The target was a HIT family protein from Streptococcus pneumoniae, and the binder was a nanobody of 120 residues.

Target sequence: MNDTNKNQYFVYEFDTSFVEMSYSQFFEGYCILFSKEPYPSLSDMPMEFRKEFLMEMSILGDAMLEVLNAYRINYDILGNSTPVLHAHLFPRYMWKRKREEKL

Starting nanobody: DVQLVESGGGLVQPGGSLRLSCAASGDISHAIYVGWYRQAPGKQRELVATIVGRFRPLYADSVKGRFTISRDNAKNTVYLQMNSLRPEDTAVYYCNALFLDPDPEEVDYWGQGTLVTVSS

This is the structural model for those sequences.
Amino acid sequence: MNDTNKNQYFVYEFDTSFVEMSYSQFFEGYCILFSKEPYPSLSDMPMEFRKEFLMEMSILGDAMLEVLNAYRINYDILGNSTPVLHAHLFPRYMWKRKREEKL
Amino acid sequence: DVQLVESGGGLVQPGGSLRLSCAASGDISHAIYVGWYRQAPGKQRELVATIVGRFRPLYADSVKGRFTISRDNAKNTVYLQMNSLRPEDTAVYYCNALFLDPDPEEVDYWGQGTLVTVSS
């Protein structure tokens, strides 16, 4: 039986992508941005679509900075075998900065 | 570790139906995606259907309109309803789920597969 609406997290749609706020106890405020079309990588995206997707990713990052009181967004595009390109957006917080300064 | 176990495969005539199930040993509600792949003898494994994020199904063109993916997070189970089956749907069907671990790294889990044979 399908459980529609169990995913009550914030979801937003852009023209070429959609956003889910992934609930994770490890990554506060973390979002995933999914391509609406089934391109497995950035390099597989037609250039016009790719430009729009990357613009949408940056707009999401800016919104997250404004809302979450984060000092930086880390953008990770991973996946060797994914059917749909997605980006992980990790907000970084000042109260966690000591570990990052070791880098 | 998450274990995925497929069931529901078998022999069916063209035009028939099967329902595949994938039972997960761990919580799949936070998977980046869950889905079904298939591999016919001598061919590369191909995507059949996936749920992208929490609700968005995606189908290979060859199965669109005939197959329906769904999941029941309370039962930790993913389903593939296969209707109007054709001989070219004959394959081993694999369940797959992708997670993000705390490092973070993406981790794929795969079932061992269930055979579907469509033959008159």

The site lay across target strands bearing F18, E20, F34, H86, H88 and F90, bordered by loops carrying F26, F27 and the stretch from L78 to V84. It offered both oily surfaces and hydrogen-bonding partners. Residue numbers run sequentially along each chain, without antibody numbering.

All the structures and outcomes I will describe came from computer predictions, and none from experiment. Each candidate was built on the best design so far, the current lead, and compared with it.

We began with V52F in CDR2, which left predicted binding about the same. Valine already lay against the target's F18, F34 and V84, and the larger ring found no new partner. The starting design stayed in place.

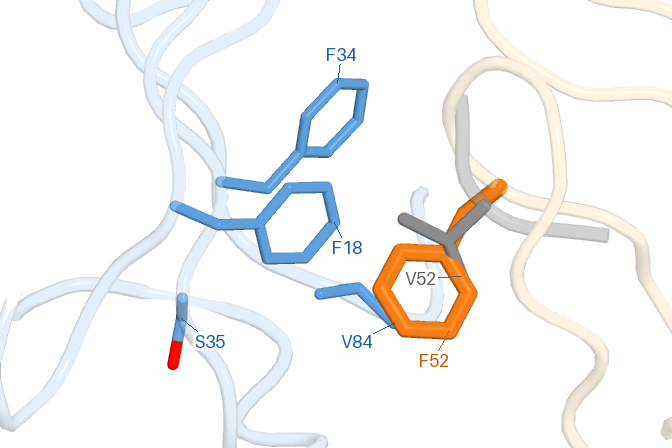
V52F beside target F18, F34 and V84, with the old side chain gray, the new one orange and target residues blue. Here and below, any dashes link polar atoms that lie close in one sampled model; the text counts only contacts that most of the models share.

P104I+E106F, in CDR3, was a poorer predicted binder and was dropped. Isoleucine kept proline's contacts with target F27 and F90. Phenylalanine reached target L78, H88 and F90, but gave up glutamate's hydrogen bonds to H86, H88 and the G79 backbone. That polar loss may have mattered, though the mutations were not separated.

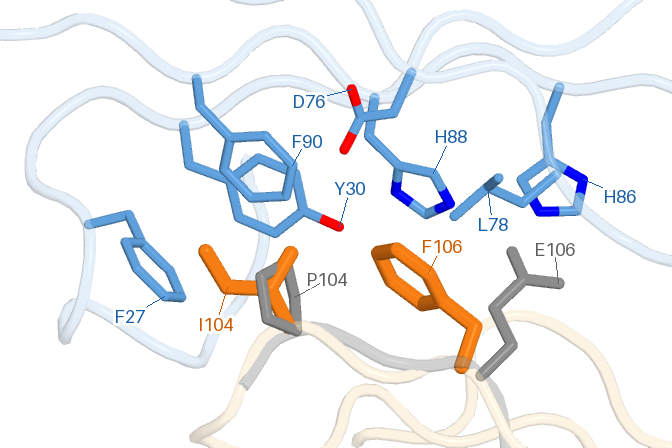
P104I+E106F among target F27, L78, H86, H88 and F90.

I32W, in CDR1, was predicted to weaken binding. Isoleucine had nestled against target F34, H86 and H88. Tryptophan met target S22, I32 and F34 instead, and the nanobody shifted, suggesting that the ring was too bulky. We kept isoleucine.

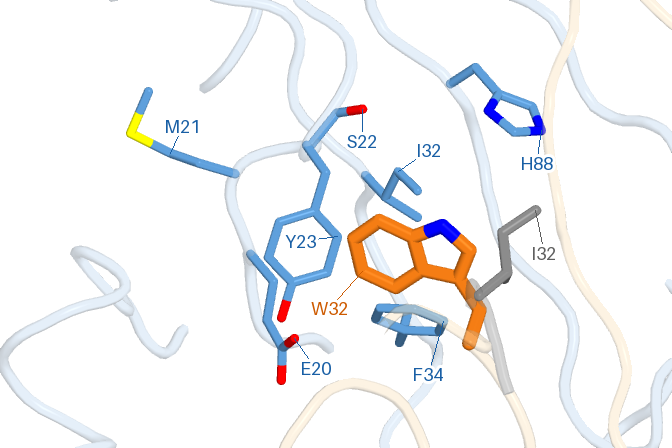
I32W near target S22, I32, F34 and H88.

With R54N in CDR2, predicted binding was essentially unchanged. Asparagine lost side-chain contact with target E20 but still touched Y9, and the backbone hydrogen bond to E20 survived. Arginine's charge seemed dispensable, but the mutation was not adopted.

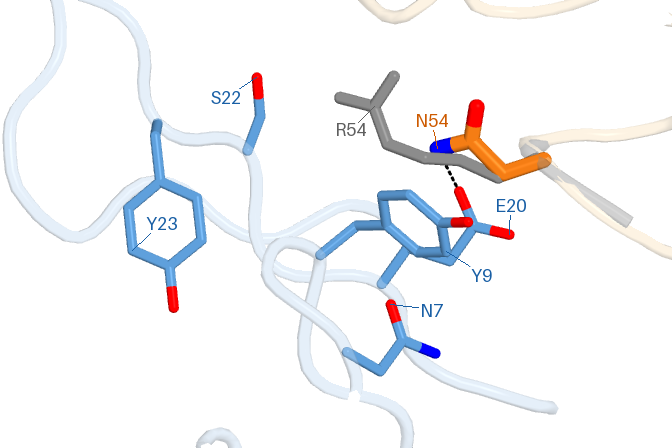
R54N beside target Y9 and E20.

P102R, in CDR3, gave a better predicted binder and became the current lead. Both residues rested against target F26, so the contacts alone did not explain the gain. Arginine can lay its charged end over an aromatic ring, which may have helped.

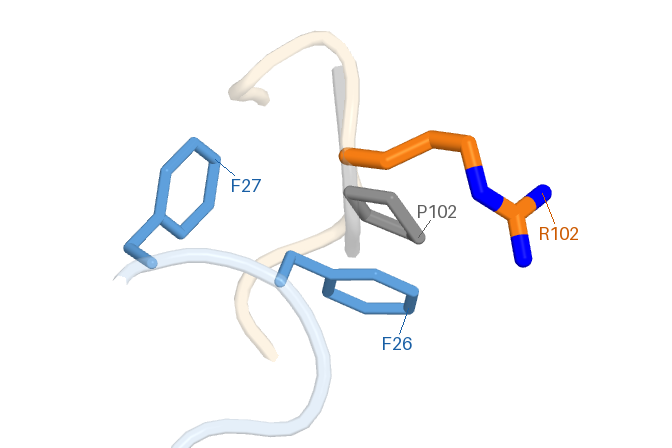
P102R next to target F26 and F27.

L58I+D103Q+E106I made no appreciable difference to predicted binding and was not kept. Binder position 58 still touched target P38, and 103 stayed out of contact. I106 traded glutamate's hydrogen bonds for nonpolar contact with target I32, F34 and H86. The nanobody sat differently, so this said little about replacing glutamate in the original arrangement.

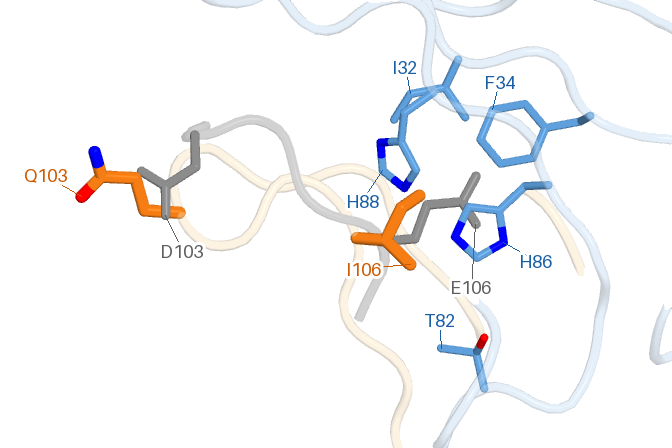
D103Q and E106I near target I32, F34 and H86, with the old binder laid onto the new pose.

H30N+R54I+P104G was predicted to strengthen binding, and all three mutations went forward. In CDR1, histidine had touched target Y23 and bonded to its backbone; asparagine hydrogen-bonded to Y9 instead. Binder I54 preserved the contacts with Y9 and E20, while G104 only grazed target F27, L78 and F90. Binder S29 also gained a backbone hydrogen bond to Y9, and binder Y33 bonded to T82. CDR1 may have settled better, but no single mutation could take the credit.

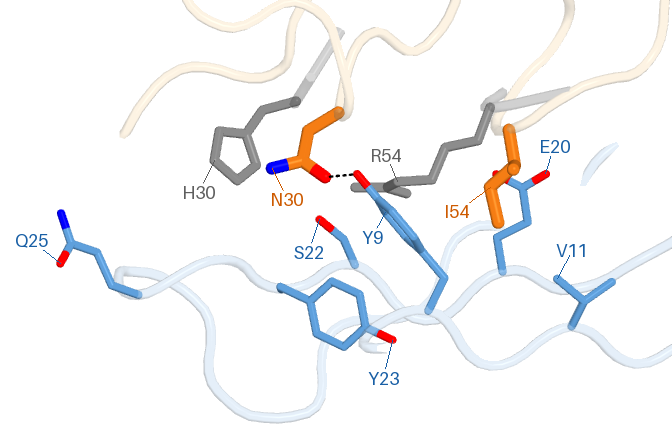
H30N and R54I around target Y9, E20 and Y23.

R56E, in CDR2, produced a poorer predicted binder and was discarded. Arginine had formed a salt bridge with target E13 and leaned on F18. Glutamate held neither, plausibly because it put one negative charge near another. CDR1's hydrogen bonds to target Y9 and T82 also disappeared.

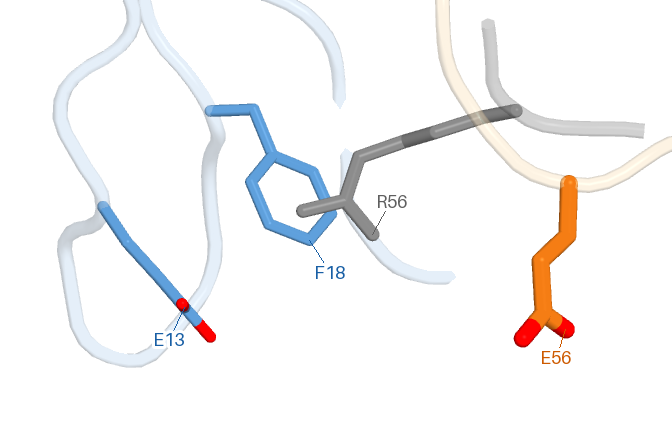
R56E facing target E13 and F18.

N30L+I54N+E106F was predicted to weaken binding greatly, leaving the current lead in place. No reliable placement emerged, so the new contacts were unknown. The mutations removed the side chains that had hydrogen-bonded to target Y9, H86 and H88, a likelier cause than asparagine at binder position 54, which had been tolerated earlier.

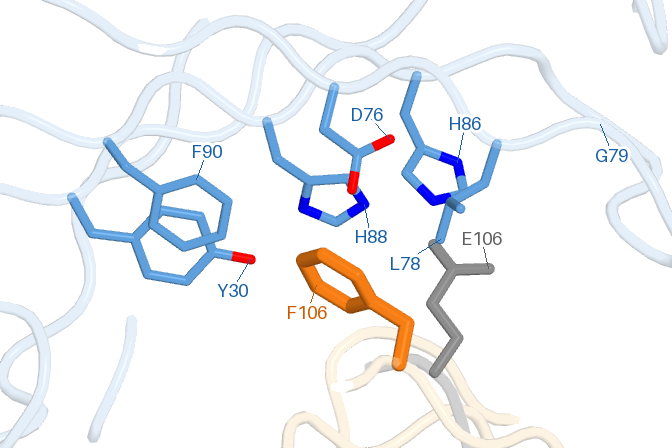
E106F with target L78, H86 and H88.

I32A+T50P+I54M was a much poorer predicted binder and was set aside. Alanine retained only target H86, losing isoleucine's contacts with target I32, F34 and H88. Proline lost threonine's faint touch on target P83 and may have strained its own strand. Methionine preserved the contacts with target Y9 and E20, making it the least obvious suspect.

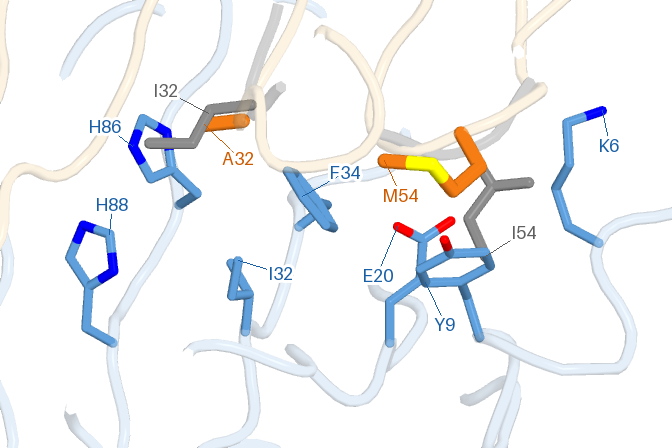
I32A and I54M with target Y9, E20, F34, H86 and H88.

For Y33K+R56Y, the prediction was weaker binding, and we kept neither. In this comparison, binder Y33 had spread across target F34, T82 to V84, and H86; lysine touched only T82 and bonded to the S81 backbone. The new tyrosine at 56 kept target F18 and reached K36, but forfeited the E13 salt bridge. Either change could have been responsible.

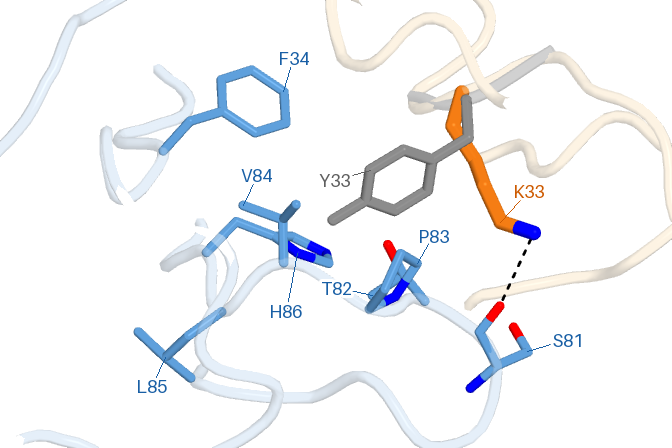
Y33K near target S81, T82, P83 and H86.

L100S+R102A+E106W, all in CDR3, was a far poorer predicted binder and went no further. Leucine had sat among target F27, Y30, H88 and F90, arginine against F26, and glutamate by the histidines. The modelled complex was too uncertain to read, but shrinking two side chains that covered aromatic rings while removing a hydrogen-bond acceptor probably cost too much.

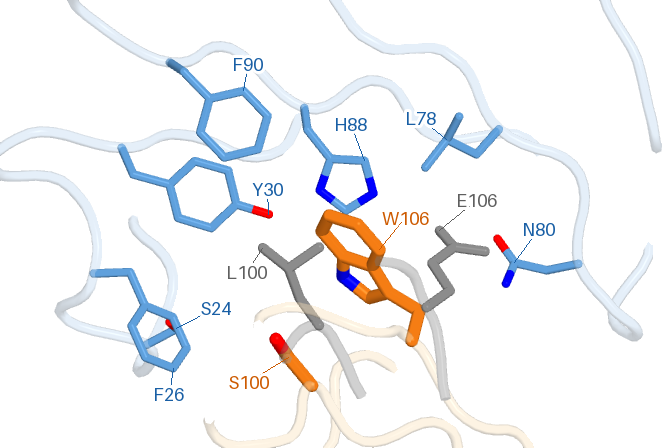
L100S and E106W among target F26, Y30, H88 and F90.

S29H+R56H+L100P was predicted to weaken binding, so the current lead stood. Binder H29 kept the backbone hydrogen bond to target Y9, and H56 kept F18 without the E13 salt bridge. Proline merely brushed target F26 and Y30, apparently leaving leucine's aromatic cradle poorly filled.

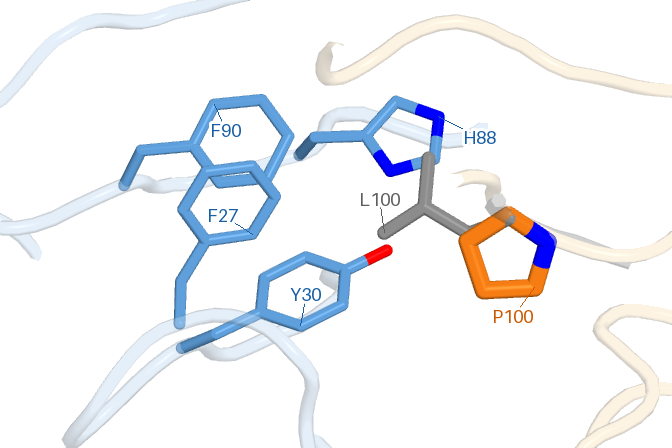
L100P beside target F27, Y30, H88 and F90.

T50V+I54F+R56P, in CDR2, yielded a much poorer predicted binder and was dropped. Valine sat more firmly on target P83, and phenylalanine maintained the Y9 and E20 contacts. Proline, however, lost both E13 and F18. Binder I32, L58 and L100 also lost contacts, hinting at a disturbance beyond the mutated residues.

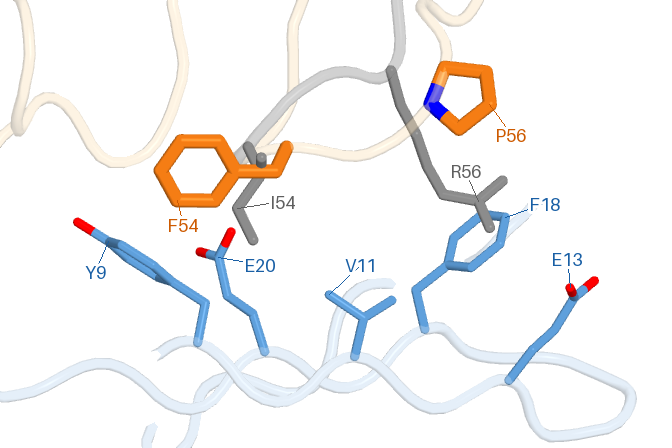
I54F and R56P with target Y9, E13, F18 and E20.

I32M+T50M+E106S was predicted to weaken binding sharply and was not retained. It gave no trustworthy binding arrangement. Binder I32 and E106 had both engaged target H86 and H88, so replacing them together may have undermined that region, although methionine at 50, near target P83, could also have contributed.

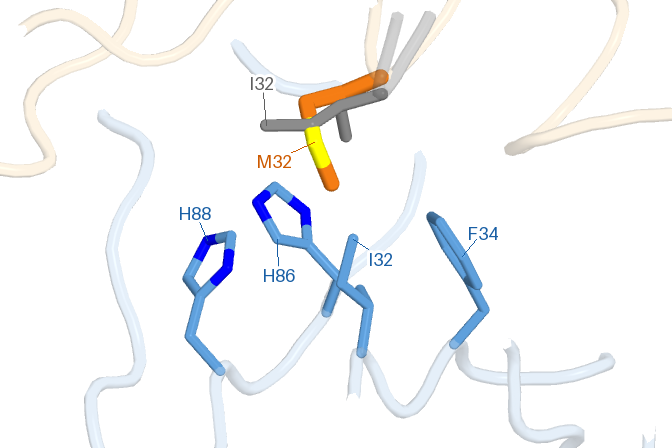
I32M with target I32, F34, H86 and H88.

L98N+F99L, in CDR3, was a better predicted binder and took over as the current lead. Neither position touched the target consistently before or after, and the hydrogen bonds from binder S29 to Y9 and binder Y33 to T82 were lost. The contacts did not explain the gain; a change in loop shape was one possibility.

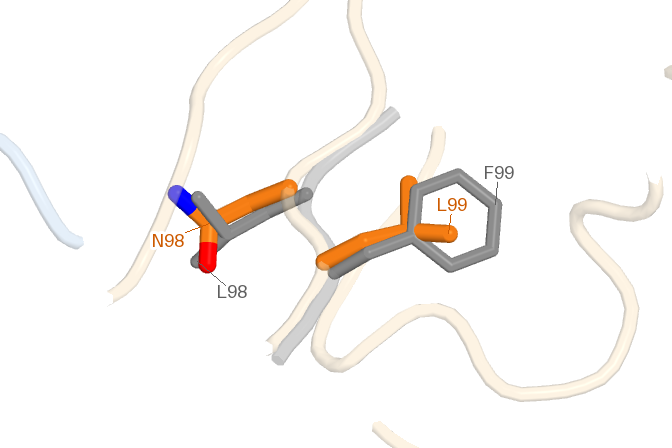
L98N+F99L, with no target residue close enough to be drawn.

E105L+E106A was predicted to weaken binding and was discarded. Binder position 105 stayed clear of the target either way. Alanine at 106 lost target L78 and the hydrogen bonds to H86 and H88, and binder L100 slipped off H88. This pointed toward E106 as the more important glutamate.

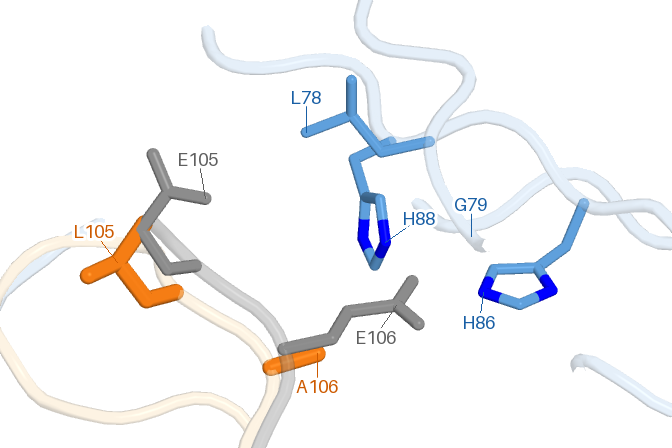
E105L+E106A near target L78, H86 and H88.

Y33S, in CDR1, was predicted to strengthen binding and was adopted. Tyrosine had lain against target T82 and P83; serine gave up P83 but hydrogen-bonded to T82. Meanwhile binder N30 bonded to S22, binder I32 reached T82, and framework Y37 bonded to the S81 backbone. A small polar residue may have let the target loop approach more closely.

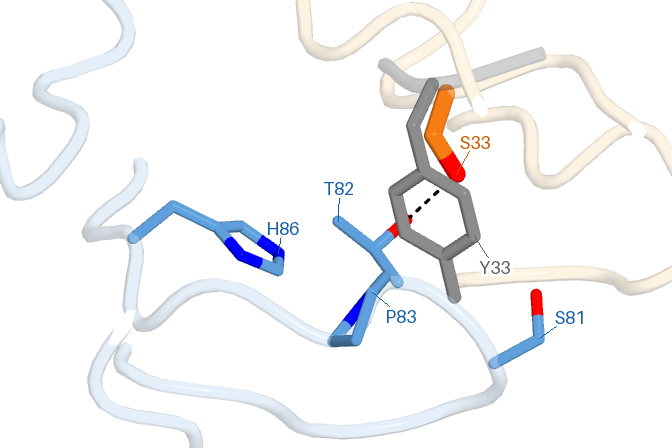
Y33S beside target S81, T82 and P83.

That made the best design overall H30N+Y33S+R54I+L98N+F99L+P102R+P104G, a far better predicted binder than the start, with a confidently modelled interface.

Final nanobody: DVQLVESGGGLVQPGGSLRLSCAASGDISNAISVGWYRQAPGKQRELVATIVGIFRPLYADSVKGRFTISRDNAKNTVYLQMNSLRPEDTAVYYCNANLLDRDGEEVDYWGQGTLVTVSS

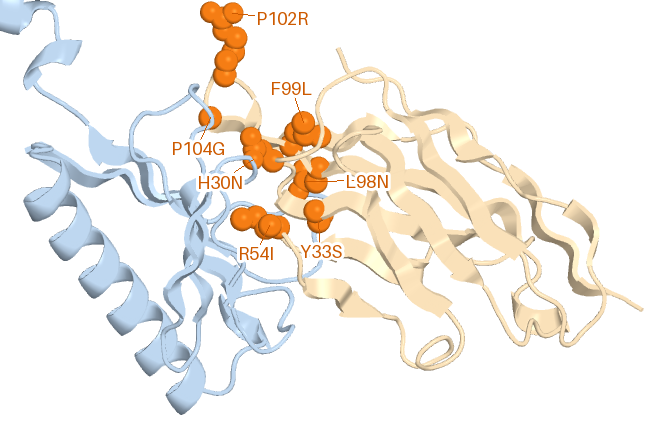
The final complex, with the target pale blue, the binder pale orange and side chains differing from the start as orange spheres.

So what did this target want? The predictions favored medium-sized aliphatic side chains against its rings: binder I32 on F34, H86 and H88, and binder L100 among F27, Y30, H88 and F90. Beside them, they favored glutamate at binder position 106, hydrogen-bonding to both histidines. It was never mutated alone, but every candidate replacing it fared worse, except one that bound in a different modelled orientation.

They also favored polar partners for the target's N80 to T82 loop, supplied in the final model by binder S33, Y37, N96, N98, E106 and D108. Arginine suited binder position 102, by target F26, and position 56, by F18, although its salt bridge to E13 was absent from the final model. Binder position 54 kept its backbone hydrogen bond to E20 with varied side chains, and extra bulk at 52 brought nothing.

The predictions argued against tryptophan at binder position 32 and a negative charge at 56. More tentatively, since these came in combinations, they argued against shrinking I32 or L100, stripping E106 of its carboxylate, and putting proline at 50, 56 or 100.